The surface our binder covers is a mixed one: parts of two helices, a few strand segments, and the loops that join them. It offers greasy patches, exposed tyrosines and several acidic side chains. It belongs to phosphoribosylpyrophosphate synthetase from Bacteroidota, and the sequence shown may be just one domain. The binder is an antibody Fv, with heavy chain HC and light chain LC. Everything here, structures and binding outcomes alike, is computed by a model; nothing was measured in a laboratory. Residues are numbered sequentially along each chain as shown.

Target sequence: MITYTTLSEAINDLTKRGYTENFNIESDCIVCADNKIRLKPDEFEIDEVYRFQEMSDLDNESILYAISSEVNKIKGLLVNAYGIYSDTATTELVRKLGQKDK

Starting design: VH: QVQLQESGPGLVKPSETLSVTCTVSGGSGDIDSKLWGWIRQPPGKGLEWIGSIIVGINKEYNPSLKSRVTISVDTSKNQFSLKLSSVTAADTAVYYCARIAVTSDSDLPLGRIRVISHWGQGTLVTVSS VL: DIQMTQSPSTLSASVGDSVTITCRASQSISSLLAWYQQKPGKAPKLLIYKASKLLSGVPSRFSGSGSGTEFTLTISSLQPDDFATYYCQQDVYQPLTFGQGTKLEIK

Computed backbone of the complex, before any changes:
Amino acid sequence: MITYTTLSEAINDLTKRGYTENFNIESDCIVCADNKIRLKPDEFEIDEVYRFQEMSDLDNESILYAISSEVNKIKGLLVNAYGIYSDTATTELVRKLGQKDK
Amino acid sequence: QVQLQESGPGLVKPSETLSVTCTVSGGSGDIDSKLWGWIRQPPGKGLEWIGSIIVGINKEYNPSLKSRVTISVDTSKNQFSLKLSSVTAADTAVYYCARIAVTSDSDLPLGRIRVISHWGQGTLVTVSS
Amino acid sequence: DIQMTQSPSTLSASVGDSVTITCRASQSISSLLAWYQQKPGKAPKLLIYKASKLLSGVPSRFSGSGSGTEFTLTISSLQPDDFATYYCQQDVYQPLTFGQGTKLEIK
């Protein structure tokens, strides 16, 4: 069972393991920063999730999703999924990422 | 113990690019894998979020500025920078760099938010011909 | 964009008073609200996060409460150092937004 002590350690190891793309959240998709490929919730899998907490005077958290898409043949990382709610209520993306968030 | 210090030209001509650099020191000092951001405040007015970055991974920009904003990092110098293109007088403001923490509420799915745990002292940038 | 409305815009009070500043969100943000204090010519500083959790070093005369759409910052027994502008902030809905500020002035 792989465990990491820090976010930096996890990012470095997962990059060596082929998770080389960087994802951002945009509306109901995750978007590859470099090539702008958009993945809807049914187009990717969450392979691994890691949580880290640091700083003494805040409940400071980091969360890291290792994500793959067989259809698009890419693997990458999504870090600190925050501010993703919209006026249109909970989306499939929020539900998918939220199921791993517990 | 983290210390943040803004630097850059205090005067920029209209239509040119505003540039501010934040130097990180103290505490862990390490810029990697931490969340950094920019906020601005026009004189006598409120606070406006500009955007944030985790080194080499996530960038998020306020949609109102997204087409003109770039945030970049120089890890060898422990610095991150803001560039804002095509400026007008409306971009005159104090620019703050920031260390950002993420906090959450277990009762809200993906209820994670950014809060600004540390602020630089700010630098006034004036856009004037 | 989510609207964060503070009231009052300006509040006059005397040393020793207790005051309450209100922040209203146009949509529920659960308890995920932060409060900042800004003195003239200075950077803001974080006082409270998650509606009611005080940062280390913040005097206990500051307290926060609220959930959903209505939040309050209460300062009991005002000191000279407390006269400043206060901002609330959310990030449940993009973009991250601040309230317009409440200026607390000496009477």
């Amino acid at each position: 069972m792989i465990t990491y002590t820090t976010l930096s350690e996890a990012i470095n190891d997962l990059t060596k393991r082929g998770y080389t793309e960087n994802f951002n959240i945009e509306s109901d998709c995750i978007v590859c920063a470099d090539n702008k490929i958009r993945l809807k919730p049914d187009e990717f899998e969450i392979d691994e999730v890691y949580r880290f907490q640091e700083m003494s005077d805040l409940d400071n958290e980091s969360i890291l999703y290792a994500i793959s898409s067989e259809v698009n043949k890419i693997k990458g990382l999504l870090v600190n999924a925050y501010g993703i709610y919209s006026d249109t209520a909970t989306t499939e993306l929020v539900r998918k990422l939220g199921q791993k968030d517990k | 113990q983290v210390q943040l210090q803004e630097s850059g030209p205090g005067l920029v001509k209209p239509s040119e690019t505003l540039s501010v650099t934040c130097t990180v020191s103290g505490g862990s000092g390490d810029i990697d894998s931490k969340l950094w951001g920019w906020i601005r405040q026009p004189p006598g007015k409120g606070l406006e979020w500009i955007g944030s970055i985790i080194v080499g991974i996530n960038k998020e920009y306020n949609p109102s500025l997204k087409s003109r904003v770039t945030i970049s990092v120089d890890t060898s110098k422990n610095q991150f920078s803001l560039k804002l293109s095509s400026v007008t007088a409306a971009d005159t403001a104090v620019y703050y760099c920031a260390r950002i923490a993420v906090t959450s509420d277990s009762d809200l799915p993906l209820g994670r938010i950014r809060v600004i745990s540390h602020w630089g002292q700010g630098t006034l940038v004036t856009v004037s011909s | 964009d989510i609207q964060m409305t503070q009231s009052p815009s300006t509040l006059s009070a005397s040393v020793g008073d207790s005051v309450t500043i209100t922040c209203r969100a146009s949509q529920s943000i659960s308890s995920l609200l932060a409060w900042y204090q800004q003195k003239p010519g200075k950077a803001p500083k974080l006082l409270i996060y998650k509606a009611s959790k005080l940062l280390s070093g913040v005097p206990s005369r500051f307290s926060g409460s609220g959930s959903g759409t209505e939040f309050t910052l209460t300062i009991s027994s005002l000191q000279p150092d407390d006269f400043a502008t206060y901002y609330c902030q959310q990030d449940v809905y993009q973009p991250l937004t601040f309230g317009q500020g409440t200026k607390l002035e000496i009477k």

In the starting model, HC CDR3 does much of the work. Leu110 sits against target residues Ile84, Val94, Leu97 and Gly98, while Val102 pairs through its backbone with target Glu61. HC CDR1 and CDR2 reach target Leu7, Ser8, Ile11 and Val79, and the light chain covers target Leu58, Asp59 and the loop around Tyr85.

Our first design carries two edits, HC arginine 99 to histidine in CDR3 and LC aspartate 91 to histidine in CDR3. In comparison to the starting design, the binder carrying them shows a large predicted loss of affinity for the target. Before the edits, Arg99 only grazes target Glu54 and Asn60, and Asp91 only grazes Tyr82 and Gly83. Afterwards the model can't place either histidine reliably. Such slight contacts don't explain so large a drop, so the starting design stands.

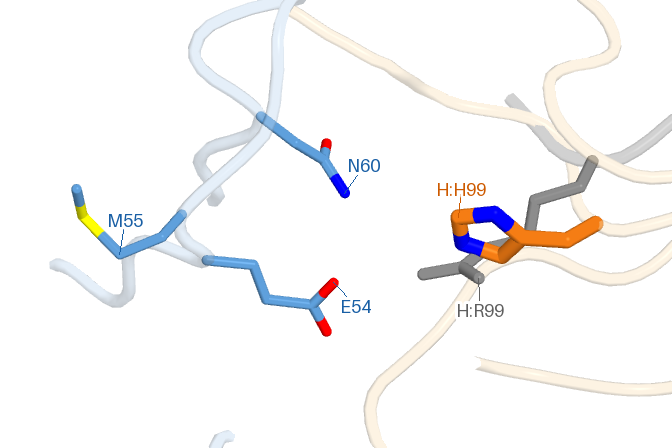
HC arginine 99 to histidine, with the old side chain in gray, the new one in orange and target residues Glu54, Met55 and Asn60 in blue. Dashes in these pictures mark polar contacts in a single prediction; the text counts only contacts that most of the models share.

Next come three edits on the heavy chain: serine 33 to arginine in CDR1, and valine 102 to threonine and leucine 108 to phenylalanine in CDR3. From what the model says, the set likely enhances binding. Arg33 trades contact with target Leu7 for Ile11 and adds a hydrogen bond to Asn12. Thr102 keeps the backbone pairing with Glu61, and its side chain now bonds to Asn60 and to the backbone of Glu61. Phe108 stays against Tyr85. A plausible reason is the polar group threonine brings to a polar stretch, though the three edits can't be separated. All three carry forward.

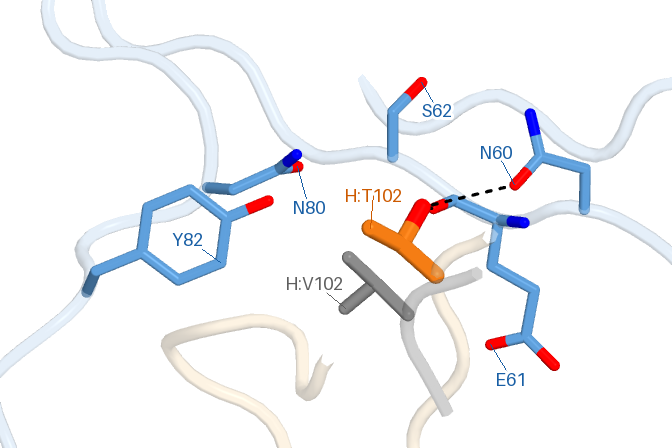
HC valine 102 to threonine, near target residues Asn60, Glu61, Ser62, Asn80 and Tyr82.

This design takes HC asparagine 58 to glycine in CDR2 and HC proline 109 to valine in CDR3. The verdict on the pair is strongly reduced predicted binding. Asn58 had been bonding to target Asn24 and to the backbone of Phe23, while Pro109 made only light contact with Ile63 and Tyr85. Glycine has no side chain to make those bonds, which may be part of the story, but the model finds no dependable placement for either new residue. We return to the best design so far.

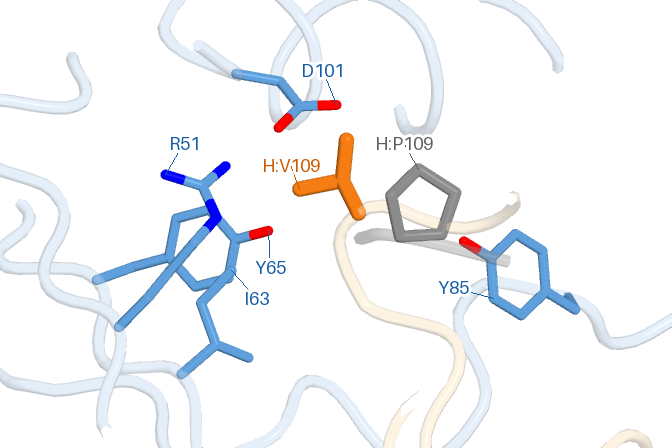
HC proline 109 to valine, the variant laid onto the earlier design's pose, with target residues Arg51, Ile63, Tyr65, Tyr85 and Asp101.

Now three edits together: HC arginine 33 to serine, HC arginine 112 to methionine in CDR3, and LC glutamine 94 to arginine in CDR3. Following them, the complex with the target is predicted to be less stable. Ser33 touches Leu7 and Ser8 but gives up the bond to Asn12, probably because it is too short to reach. Met112 still lies on Glu61, Ile63 and Asn80, without its backbone pairing to Asn80. Arg94 bonds to the backbones of Ile25 and Tyr82. Which edit costs most is open, and none is kept.

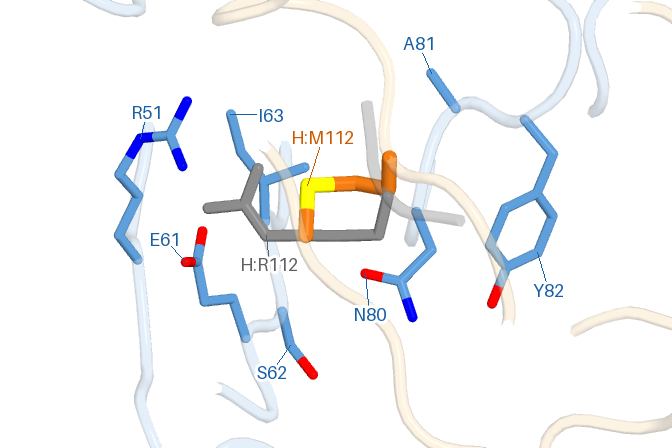
HC arginine 112 to methionine, in the design that also changes HC 33 and LC 94, near target residues Arg51, Glu61, Ser62, Ile63, Asn80, Ala81 and Tyr82.

Here HC arginine 33 goes to histidine and HC arginine 112 to methionine. In comparison to the best design so far, the binder carrying both shows a predicted gain in affinity for the target. His33 bonds to target Ser8 and still packs against Ser8 and Ile11, though the bond to Asn12 goes. Met112 keeps the packing on Glu61, Ser62, Ile63 and Asn80, and the backbone pairing with Asn80. The arginine it replaces sat close to target Arg51, so removing like charge may help. Both edits carry forward, their shares unresolved.

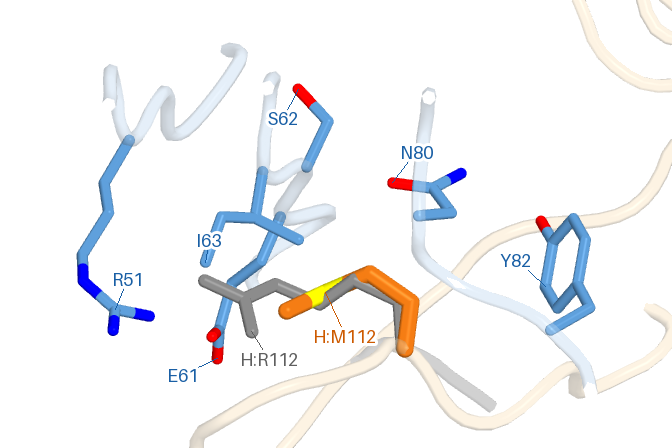
HC arginine 112 to methionine, in the design that also carries histidine at HC 33, near target residues Arg51, Glu61, Ser62, Ile63, Asn80 and Tyr82.

A single edit now, HC proline 109 to asparagine. From what the model says, it likely diminishes binding. Pro109 had a backbone hydrogen bond to target Arg51; Asn109 merely brushes Gly98. Bonds from neighboring Thr102 to Asn60, Thr103 to Glu61 and the Leu110 backbone to Tyr65 disappear too. The added polar side chain finds no partner here, which may be why it doesn't pay. Proline stays.

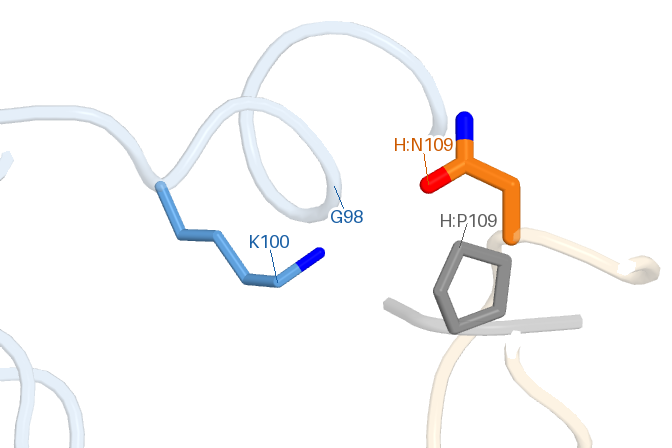
HC proline 109 to asparagine, the old binder laid onto the new pose, with target residues Gly98 and Lys100.

Three edits again: HC threonine 102 to histidine, HC leucine 110 to valine, and LC lysine 50 to tyrosine in CDR2. The verdict on the set is strongly reduced predicted binding, and the whole pose shifts. His102 keeps its pairing with Glu61 and moves a side-chain bond from Asn60 to Asn80. Val110 loses the packing on Val94, Leu97 and Gly98, perhaps because it is smaller than leucine. Tyr50 no longer holds the salt bridge lysine made with Glu61. The blame can't be divided, and the best design so far is unchanged.

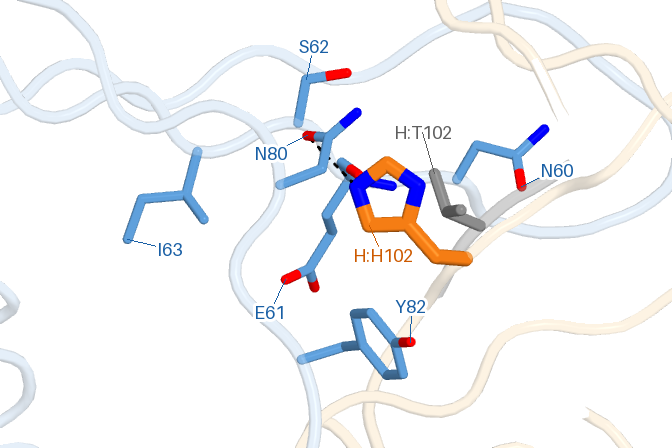
HC threonine 102 to histidine, near target residues Asn60, Glu61, Ser62, Ile63, Asn80 and Tyr82.

On the light chain, tyrosine 49 goes to glutamine in the framework and leucine 55 to glutamine in CDR2. Following these edits, the complex with the target is predicted to be about equally stable. Tyr49 packed on target Leu58 and bonded to Asp59, and Leu55 also packed on Leu58. Gln49 has only a faint contact with Asp59, and Gln55 has none that lasts. Perhaps this greasy contact at Leu58 counts for little. With no gain, neither edit is kept.

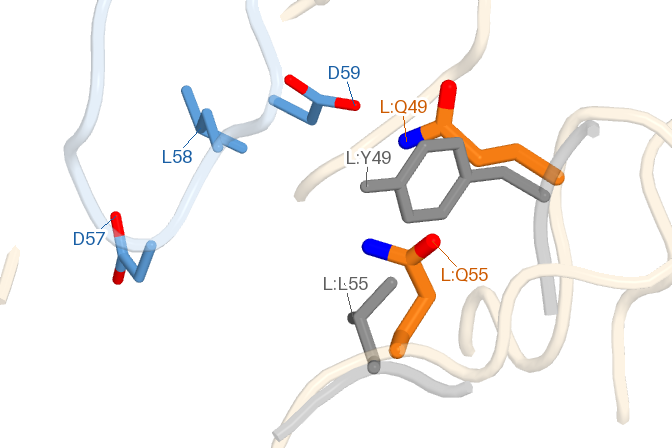
LC tyrosine 49 to glutamine and leucine 55 to glutamine, near target residues Asp57, Leu58 and Asp59.

Next, HC isoleucine 57 to tryptophan in CDR2 and HC serine 104 to threonine in CDR3. In comparison to the best design so far, the binder carrying both shows a large predicted loss of affinity for the target. Trp57 actually touches more, adding Glu21, Asn22 and Leu77 to Ile11 and Val79. Thr104 reaches Glu61 through its backbone, where serine used its side chain. Elsewhere, the bonds from HC Thr103 and LC Lys50 to Glu61 vanish. Tryptophan's bulk may disturb the fit, but that is a guess. Both edits are dropped.

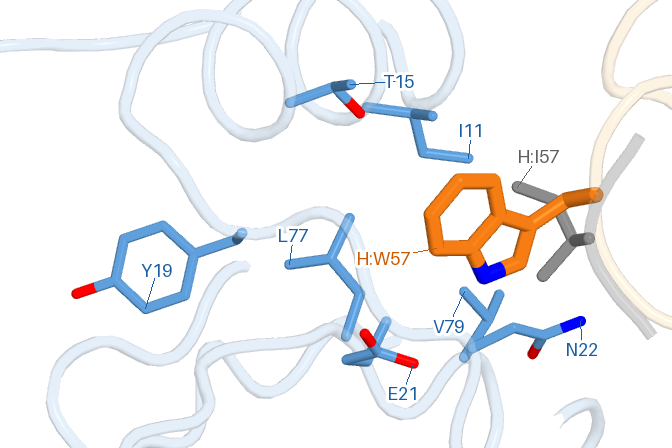
HC isoleucine 57 to tryptophan, near target residues Ile11, Thr15, Tyr19, Glu21, Asn22, Leu77 and Val79.

One edit in CDR2: HC glutamate 60 to tyrosine. From what the model says, it likely has almost no effect on binding. Both residues pack on target Tyr82, and Tyr60 adds a hydrogen bond to Asn24. Against that, the backbone bonds from Leu110 to Tyr65 and from Met112 to Asn80 are lost, which may offset the gain. Glutamate stays.

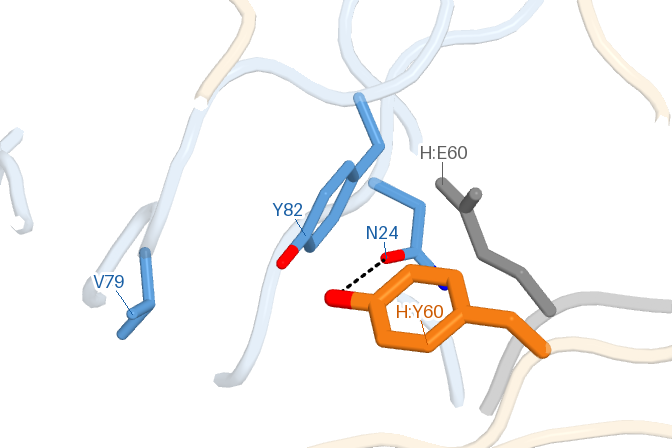
HC glutamate 60 to tyrosine, near target residues Asn24, Val79 and Tyr82.

Another single edit, HC arginine 114 to methionine in CDR3. The verdict on it is improved predicted binding. Arginine and methionine both pack on target Tyr82, so the direct contact hardly changes. Around it, HC Trp49 now packs on Tyr82 and LC Asp91 bonds to it, while HC Thr102 lets go. Uncharged methionine may simply suit an aromatic neighbor better. Met114 carries forward.

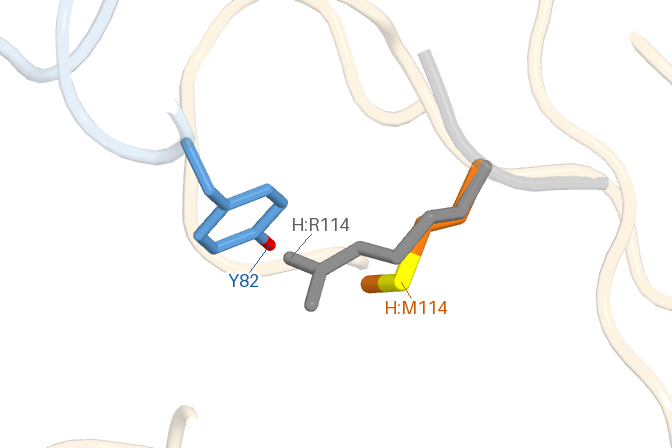
HC arginine 114 to methionine, beside target residue Tyr82.

This design pairs HC glycine 111 to leucine in CDR3 with LC glutamine 94 to threonine. Following these edits, the complex with the target is predicted to be much less stable. Gly111 gave a backbone bond to Tyr85; Leu111 packs on Ile84 and Tyr85 instead. Gln94 packed on Tyr82 and bonded to the backbone of Gly83, which Thr94 now only skims, perhaps because it is shorter. Salt bridges from HC Lys66 to Glu26 and HC Arg99 to Asp57 also break. Both edits are set aside.

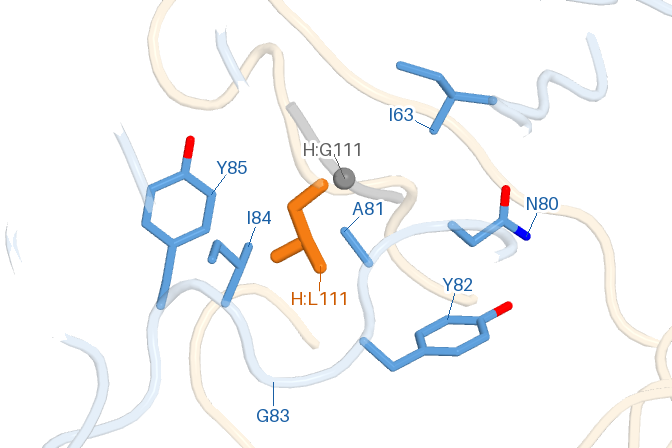
HC glycine 111 to leucine, near target residues Ile63, Asn80, Ala81, Tyr82, Gly83, Ile84 and Tyr85.

Now HC leucine 110 to asparagine with LC aspartate 91 to glutamate. In comparison to the best design so far, the binder carrying both shows a large predicted loss of affinity for the target. Asn110 bonds to Tyr65 and to the backbone of Leu97, but no longer packs on Val94 or Gly98. Glu91 loses Tyr82 altogether, despite keeping the charge. A polar side chain probably suits the greasy patch poorly, though Glu91 may share the cost. Neither edit stays.

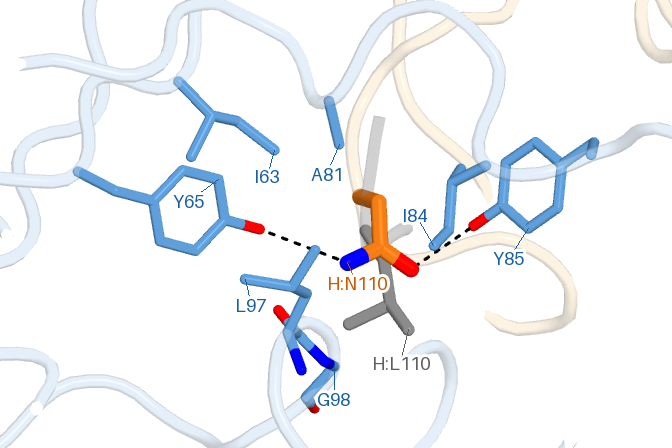
HC leucine 110 to asparagine, near target residues Ile63, Tyr65, Ala81, Ile84, Tyr85, Leu97 and Gly98.

Three light-chain edits follow: lysine 50 to leucine, aspartate 91 to lysine and tyrosine 93 to arginine. From what the model says, together they likely diminish binding by a wide margin, and the pose shifts. Leu50 has no charge with which to hold Glu61, a likely part of the cost. Lys91 loses the bond to Tyr82, and position 93 makes only passing contact before and after. The best design so far remains.

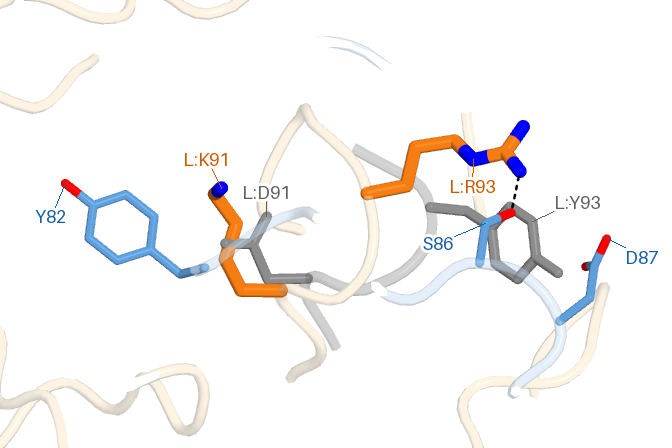
LC tyrosine 93 to arginine and aspartate 91 to lysine, the old binder laid onto the new pose, with target residues Tyr82, Ser86 and Asp87.

Finally, we try HC arginine 99 to histidine by itself. The verdict on it is nearly unchanged predicted binding. The salt bridge to target Asp57 goes, and His99 finds no lasting contact, so that bridge may contribute little. Arginine stays.

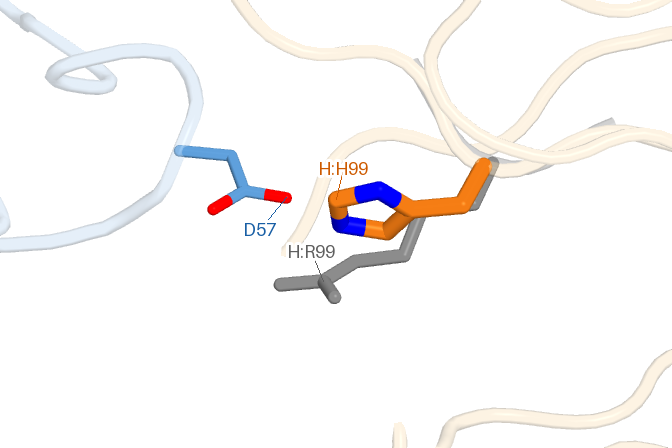
HC arginine 99 to histidine, near target residue Asp57.

The overall best is therefore the design with HC His33, Thr102, Phe108, Met112 and Met114, predicted to bind far better than the starting design.

Final design: VH: QVQLQESGPGLVKPSETLSVTCTVSGGSGDIDHKLWGWIRQPPGKGLEWIGSIIVGINKEYNPSLKSRVTISVDTSKNQFSLKLSSVTAADTAVYYCARIATTSDSDFPLGMIMVISHWGQGTLVTVSS VL: DIQMTQSPSTLSASVGDSVTITCRASQSISSLLAWYQQKPGKAPKLLIYKASKLLSGVPSRFSGSGSGTEFTLTISSLQPDDFATYYCQQDVYQPLTFGQGTKLEIK

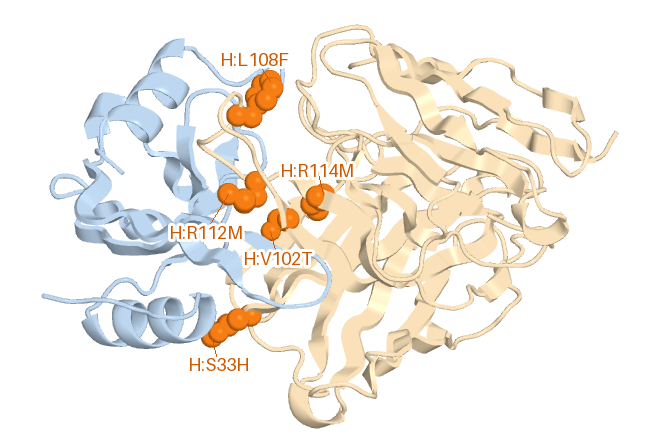
The whole final complex, with the target in pale blue, the binder in pale orange and the side chains that differ from the start as orange spheres.

So what does this target want from a binder? The predictions favor a heavy-chain CDR3 that lies along target residues 60 to 65 and 80 to 85. At HC 110 they favor leucine, greasy and large enough for Val94, Leu97 and Gly98; valine and asparagine both appear only in sets that lose badly. Thr102 suits the polar edge at Asn60 and Glu61. At 112 and 114, uncharged methionine looks better than arginine, and only the edit at 114 was tested alone. Proline is favored at 109, and glycine at 111 more tentatively.

In the other heavy-chain loops, His33 meets Ser8 and Ile11, Ile57 fits where tryptophan may be too big, and Asn58 supplies hydrogen bonds. On the light chain, keep Lys50 opposite Glu61, Asp91 beside Tyr82 and Gln94 by Gly83; every replacement there came in a losing set, so the case is suggestive rather than settled. HC 60 and 99, and LC 49 and 55, look tolerant of the changes tried. Above all, avoid putting positive charge near Arg51, polar groups in the greasy patch, or extra bulk merely because it adds contacts.